# Mutating a nanobody against a DMP19 family protein

The target was a DMP19 family protein from *Methylomicrobium lacus*: MADLIDTTVDKLIRRGFDPMRSPFAHKVAVMLVTAQGIIDNGGFEYLFGNPFHQETRLEDFIAVYEAVGAAKSAEAFQVALTRWREGLSDFESLDAVLWANSEANYKKLDEYIVNHESEYV

The starting nanobody, numbered sequentially along its chain, was: EVQLVESGGGLVRAGGSLRLSCAASLRSPSLIILRMGWFRQDPGKEREFVAAIRSRRGSTSYPDSVKGRFTISKDNARNAVYLQMNNLKPEDTAVYYCAVLVLDGSVFALEEYWGQGTQVTVSS

This is the structural model for those sequences.
């Protein structure tokens, strides 16, 4: 069983992924894996504390969850981003949403990649 | 940075079994393991792929030379991967290396990390 997500992300990054300039479909794959991975490691606190060395539009993280149909995760992300921008750091209930939906979110991403095949050639 | 610690190698007679272990230490929450695996190498030869497992979905892959005899598994809580090697043959003798493919979320880059290697010797 091949892992389409990991293969796709590997390919896109080796071709030169840029979070500000790459096509949206590429952002969906790379940025969702990045955000979900960091959140799975340590929650929104770790995501917002990450020193992105390339300019990165944080709203694009929400957009990529919306694009794959992960509505609950996108809503939680929006609330978390709003809290962080207000200087708040209480993310526990929002982390729980992302943790509970992690497997489903990766499944939705897999489906998105299959359905947008021409964007990943 | 990622550090890998391998263990479980040794000497075994043909037909025997060994279990290799590899544990990864991630120094930053922005490091995301995409896959872990094992390679092996005889002196003077190129490294040969042995087994890989994807961190999220647990899918595995093997070359024909070990398929059915070797099984890779993972423990996500420990960032560890295991290689169960059954029905070992003299041609399985090699240094076995753990390898990890990591996405660095801070720079959107991939990095490969390798263990120090552990010797497996299968005697006739």
């Amino acid at each position: 069983m091949a892992d389409l997500i990991d293969t796709t992300v590997d390919k896109l990054i080796r071709r030169g992924f840029d979070p500000m300039r790459s096509p949206f479909a590429h952002k969906v794959a790379v940025m969702l894996v990045t955000a979900q991975g960091i959140i799975d490691n340590g929650g929104f606190e770790y995501l917002f504390g990450n020193p992105f060395h390339q300019e990165t539009r944080l709203e694009d993280f929400i957009a990529v969850y919306e694009a794959v149909g992960a509505a609950k995760s996108a809503e939680a992300f929006q609330v978390a981003l709003t809290r962080w921008r207000e200087g708040l750091s209480d993310f526990e209930s929002l982390d729980a949403v992302l943790w509970a939906n992690s497997e489903a979110n990766y499944k939705k991403l897999d489906e998105y990649i299959v359905n947008h095949e021409s964007e990943y050639v | 940075e990622v550090q890998l610690v391998e263990s479980g190698g040794g000497l075994v007679r043909a037909g025997g079994s060994l279990r290799l272990s590899c544990a990864a230490s991630l120094r930053s929450p922005s490091l995301i393991i995409l896959r872990m695996g094992w390679f092996r190498q005889d002196p003077g030869k190129e490294r040969e792929f042995v087994a890989a497992i994807r961190s999220r979905r647990g899918s595995t892959s093997y070359p024909d030379s070990v398929k059915g005899r070797f099984t890779i598994s993972k423990d996500n809580a420990r960032n560890a991967v295991y290689l169960q090697m059954n029905n070992l043959k003299p041609e399985d003798t090699a240094v076995y290396y753990c390898a990890v493919l990591v996405l660095d979320g801070s720079v959107f880059a991939l990095e490969e990390y390798w263990g120090q290697g552990t010797q497996v010797t299968v005697s006739s």

Nothing was measured in the laboratory; every structure and every effect on binding was a computed prediction.

## 1. L34A

Binder Leu34, in CDR1, only grazed target Asp6 and Val33. As for L34A, the binder ended up binding worse in the prediction, and the mutation was dropped.

Alanine made no steady contact, and binder Pro29 lost its backbone hydrogen bond to target Asn41. The larger leucine may have helped hold CDR1 in shape.

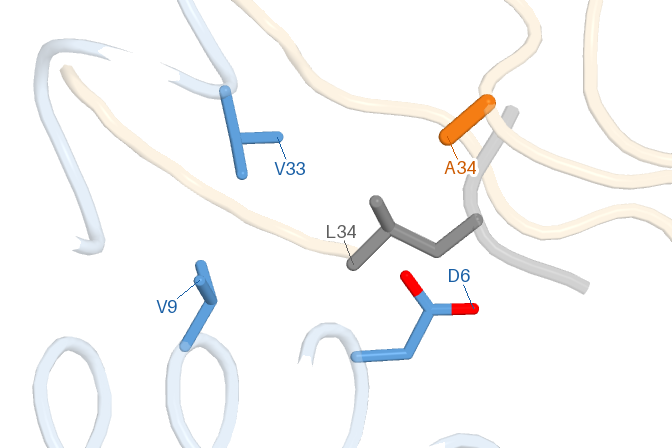
L34A is shown with the old side chain gray, the new one orange, and target Asp6, Val9 and Val33 blue. Here and below, any dashes link polar atoms that lie close in one sampled model; the description keeps to bonds found in a majority of the models.

## 2. R35K, S59F and G105D

Binder Arg35 (CDR1) formed a salt bridge with target Asp10, Ser59 (CDR2) brushed target Asp3, and the Gly105 backbone (CDR3) hydrogen-bonded to target Asn50. Once R35K, S59F and G105D were introduced, the modelled interaction weakened greatly, so the parent sequence stayed.

The binder shifted: Lys35 paired with target Asp3 and Asp6 instead, Phe59 met target Glu103, and Asp105 hydrogen-bonded to target Asn50. CDR1 lost its hydrogen bonds to target Asn41, a plausible cost, but no single mutation could be blamed.

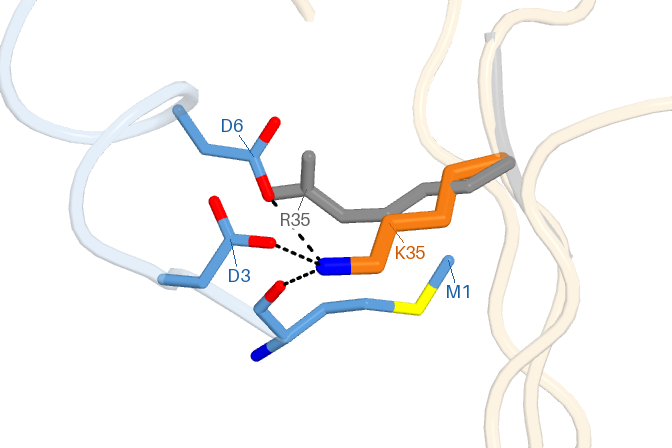
R35K is shown near target Met1, Asp3 and Asp6, with the old binder laid onto the new pose.

## 3. G105P

G105P replaced the CDR3 glycine whose backbone bonded to target Asn50. Judged against the parent sequence, it conferred diminished predicted binding and was set aside.

Proline rested against target Asn50 and Phe52 without that hydrogen bond, and a shifted pose again broke the CDR1 bonds to target Asn41. Its rigid ring probably restricted a loop shape that glycine allowed.

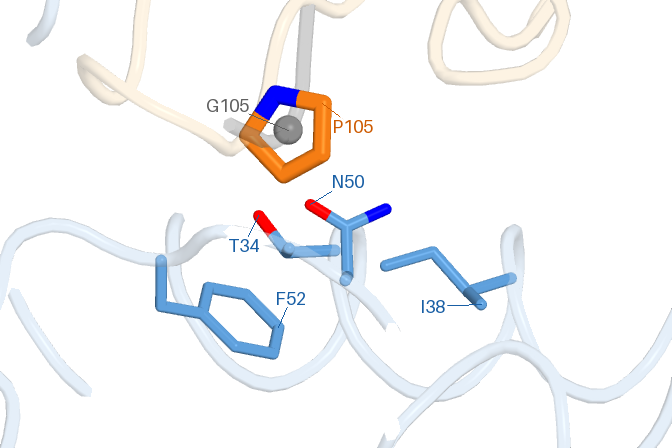
G105P is shown with target Thr34, Ile38, Asn50 and Phe52.

## 4. E112D

Binder Glu112, in CDR3, made only glancing contact with target Arg14. With E112D applied, binding was predicted to be roughly maintained, and the parent sequence was retained.

Aspartate touched target Arg14 just as lightly. Shortening a peripheral side chain while preserving its charge apparently mattered little.

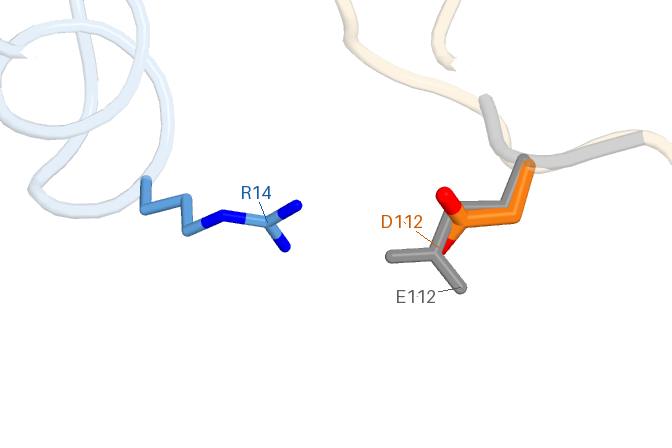
E112D is shown beside target Arg14.

## 5. S106G

Binder Ser106, in CDR3, hydrogen-bonded to target Asn50 and, backbone to backbone, to target His53. The computed affinity of the S106G mutant came out about even with that of the parent sequence, which stayed.

Glycine lost the bond to Asn50 but kept the one to His53, suggesting that the serine hydroxyl was dispensable.

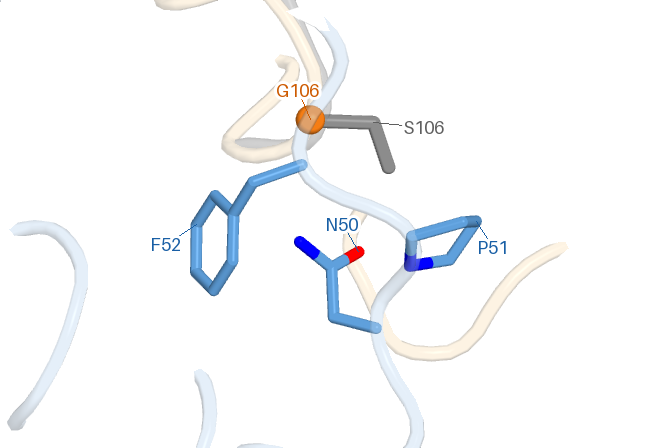
S106G is shown with target Asn50, Pro51 and Phe52.

## 6. L103Y, G105Q and L110M

In CDR3, Leu103 lay against target Ile13, Gly105 bonded to target Asn50, and Leu110 covered target Asp10, Ile13 and Arg14. As for L103Y, G105Q and L110M together, the binder ended up with far worse predicted binding, and all were discarded.

The mutant could not be placed reliably, so no contacts explained the result. Crowding by the larger tyrosine and glutamine was one possibility.

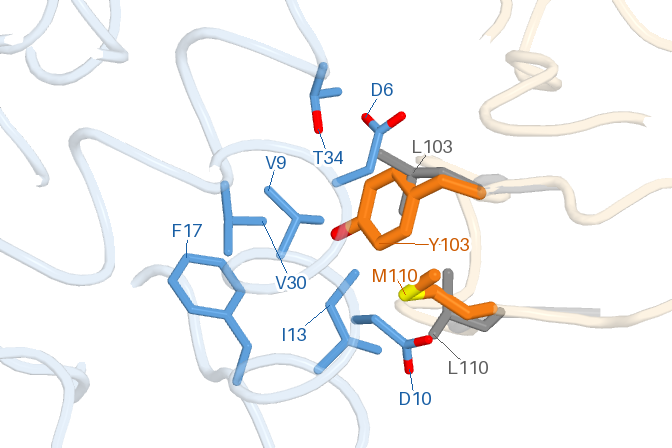
L103Y and L110M are laid onto the earlier pose, near target Asp10, Ile13, Phe17 and Thr34.

## 7. R56L, R57F and L103Q

In CDR2, Arg56 leaned on target Tyr106 and Arg57 formed a salt bridge with target Asp110; in CDR3, Leu103 touched target Ile13. Once R56L, R57F and L103Q were introduced, the predicted interaction strengthened, and this mutant became the parent sequence.

Leu56 met target Ile5 and Tyr106. Phe57 gave up the salt bridge but spread over target Met1, Asp3, Ile5, Tyr106, Lys107 and Asp110. Gln103 added a hydrogen bond to target Thr34, while binder Arg54 and Ser59 gained hydrogen bonds to target Asp3. Better nonpolar packing may have helped, though this mutant could not apportion the credit.

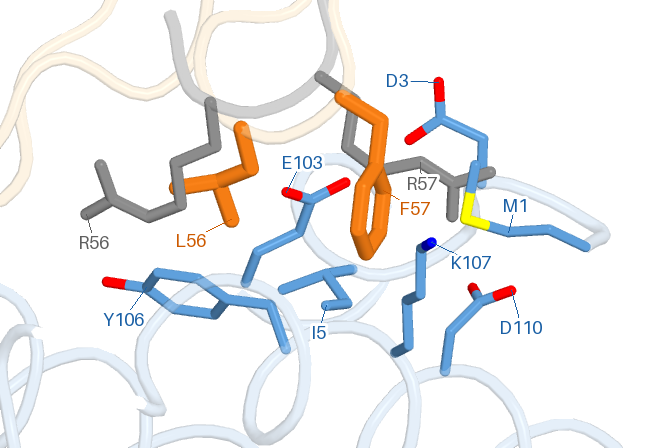
R57F and R56L are shown with target residues including Ile5, Tyr106 and Asp110.

## 8. G105K

Binder Gly105 now only skimmed target Thr34 and Phe52. Judged against the parent sequence, G105K conferred sharply diminished binding in the model and was rejected.

No dependable pose emerged to show why. Every mutant replacing this glycine had fared worse, suggesting a need for its small size or backbone freedom.

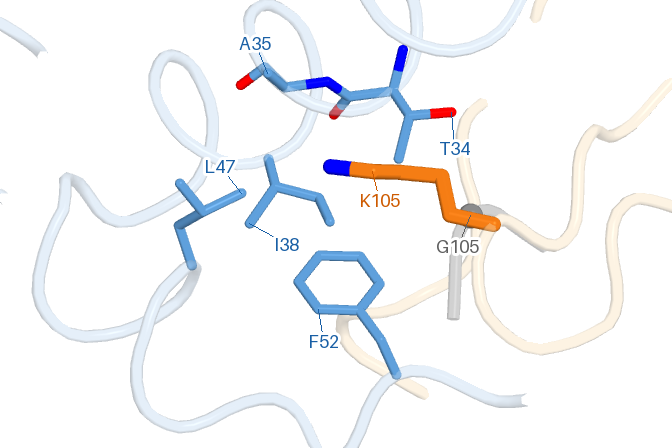
G105K is laid onto the earlier pose, near target Thr34, Ile38, Leu47 and Phe52.

## 9. S59R

Binder Ser59, in CDR2, sat against target Asp3 and hydrogen-bonded to it. With S59R applied, predicted binding was reduced, so serine stayed.

Arginine reached target Glu103 and Tyr106 instead, forming no salt bridge. Despite its complementary charge, it was probably too long to replace serine's close bond to Asp3.

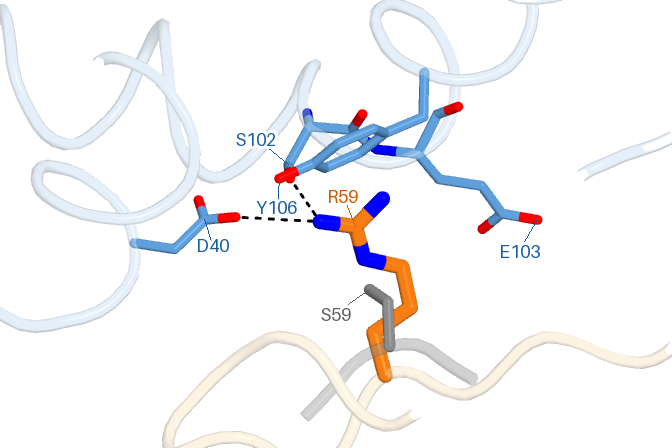
S59R is shown near target Glu103 and Tyr106, with the old binder laid onto the new pose.

## 10. I32W

Binder Ile32, in CDR1, nestled against a target helix at Val33, Thr34 and Gly37. The computed affinity of the I32W mutant came out far behind that of the parent sequence, which was kept.

Tryptophan lay farther along that helix, on Gly37, Ile38 and Asn41, and binder Leu110 lost contact with target Arg14. The bulky ring presumably could not fit where isoleucine had.

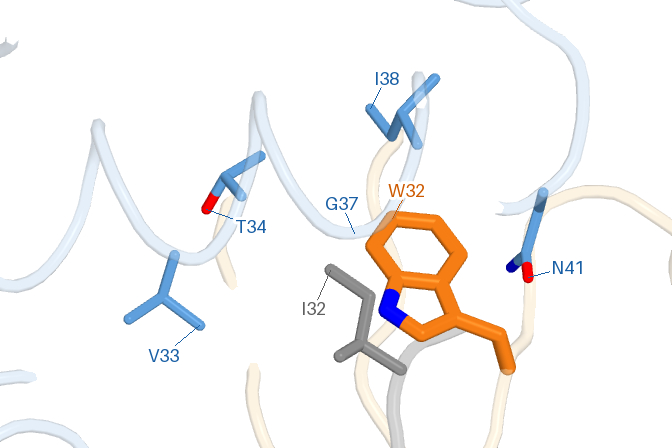
I32W is shown with target Val33, Thr34, Gly37, Ile38 and Asn41.

## 11. F57R

Binder Phe57, in CDR2, lay between the target's N-terminus and its helix bearing Tyr106 and Asp110. As for the reversion F57R, the binder ended up binding better in the model, and the mutation was carried forward.

Arginine kept most of the packing, restored the salt bridge to target Asp110 and hydrogen-bonded to the backbone of target Ala2. Its long stem and charged tip seemed to suit this partly acidic patch better than a ring did.

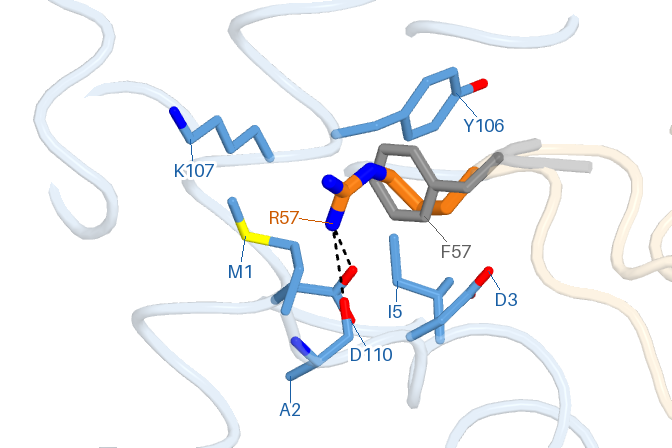
F57R is shown with target residues including Ala2, Tyr106 and Asp110.

## 12. L56S, Q103L and S106G

Binder Leu56 (CDR2) contacted target Val33 and Tyr106. In CDR3, Gln103 touched target Ile13 and bonded to target Thr34, while Ser106 brushed target Asn50, Pro51 and Phe52. Once L56S, Q103L and S106G were introduced, the modelled interaction weakened greatly, and the parent sequence stood.

Ser56 traded its packing for a hydrogen bond to target Asp3, and neighbouring Arg57 lost contact with target Asp3 and Ile5. Leu103 still touched target Ile13, and the Gly106 backbone bonded to target His53. Lost CDR2 packing was a plausible cause, though not an isolated one.

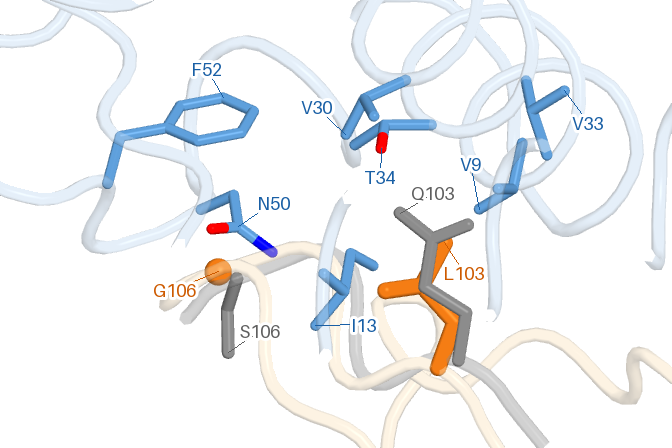
Q103L and S106G are shown with target residues including Ile13, Thr34, Asn50 and Phe52.

## 13. L56P

L56P replaced the CDR2 leucine lying on target Val33 and Tyr106. Judged against the parent sequence, it conferred essentially no change in predicted binding, and leucine stayed.

Proline touched target Ile5 and Tyr106, suggesting that another nonpolar side chain could serve here.

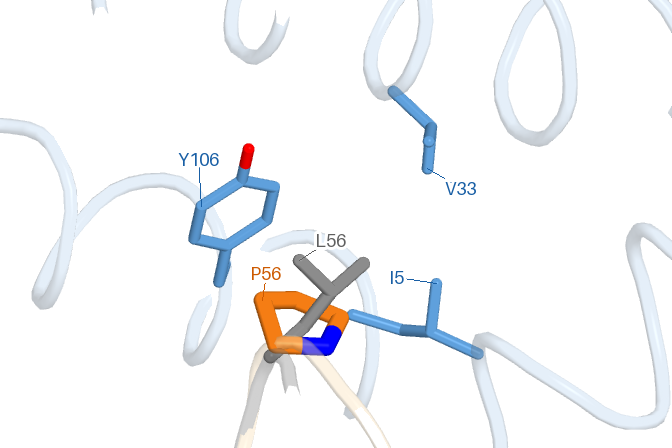
L56P is shown with target Ile5, Val33 and Tyr106.

## 14. Q103L

Binder Gln103, in CDR3, rested on target Ile13 and hydrogen-bonded to target Thr34. With Q103L applied alone, predicted binding was enhanced, giving a new parent sequence.

Leucine kept the packing and lost the hydrogen bond, which perhaps had never repaid the cost of drawing a polar amide out of water. With S106G neutral earlier, this made L56S the likeliest culprit in mutant 12.

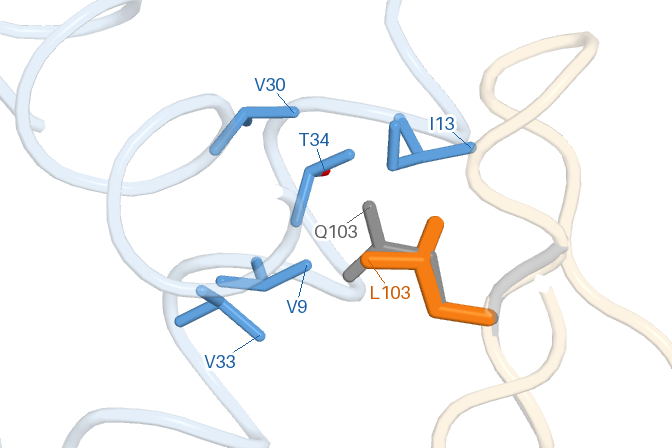
Q103L is shown with target Val9, Ile13, Val30, Val33 and Thr34.

## 15. I32M

Binder Ile32, in CDR1, now sat against target Gly37. The computed affinity of the I32M mutant, set against the parent sequence, came out far behind, so isoleucine stayed.

Methionine also reached target Ile38, but binder Arg35 lost its salt bridge to target Asp10, and hydrogen bonds to target Asn41 and Asp3 disappeared. As with tryptophan, a longer side chain seemed to disturb the surrounding fit.

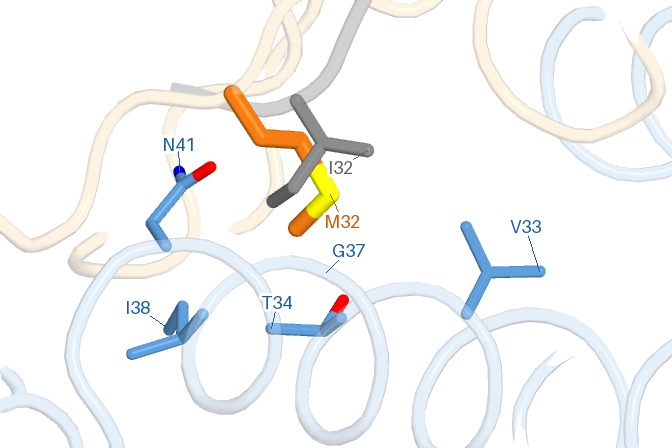
I32M is shown with target Val33, Thr34, Gly37, Ile38 and Asn41.

## What the predictions favored

The best design overall was mutant 14: EVQLVESGGGLVRAGGSLRLSCAASLRSPSLIILRMGWFRQDPGKEREFVAAIRSLRGSTSYPDSVKGRFTISKDNARNAVYLQMNNLKPEDTAVYYCAVLVLDGSVFALEEYWGQGTQVTVSS

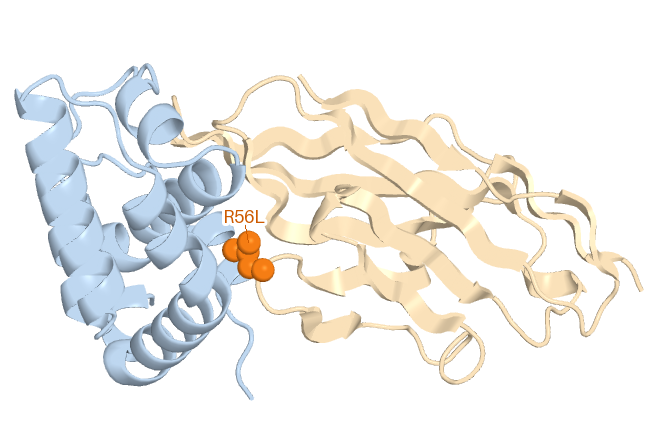
The final complex is shown with the target pale blue, the binder pale orange, and the side chain changed by R56L as orange spheres.

This design was predicted to bind far better than the start. Because positions 57 and 103 had reverted, R56L alone accounted for the difference.

In CDR2, the predictions favored a nonpolar residue at 56 against target Tyr106, arginine at 57 paired with target Asp110, and a small hydrogen-bonding serine at 59 beside target Asp3. Elsewhere they favored compact Ile32 over target Gly37, Leu34 near target Val9, and Leu103 on target Ile13.

The best design also held salt bridges from binder Arg35 and Arg54 to the target's acidic first helix, and CDR1 backbone bonds to target Asn41. Binder Phe108, never varied, lay among target Phe17, Pro19, Val30, Thr34 and Phe52.

Conservative changes at binder positions 106 and 112 were tolerated. The predictions argued against longer side chains at 32 or 59, alanine at 34, glutamine at 103, probably serine at 56, and every replacement tried for Gly105.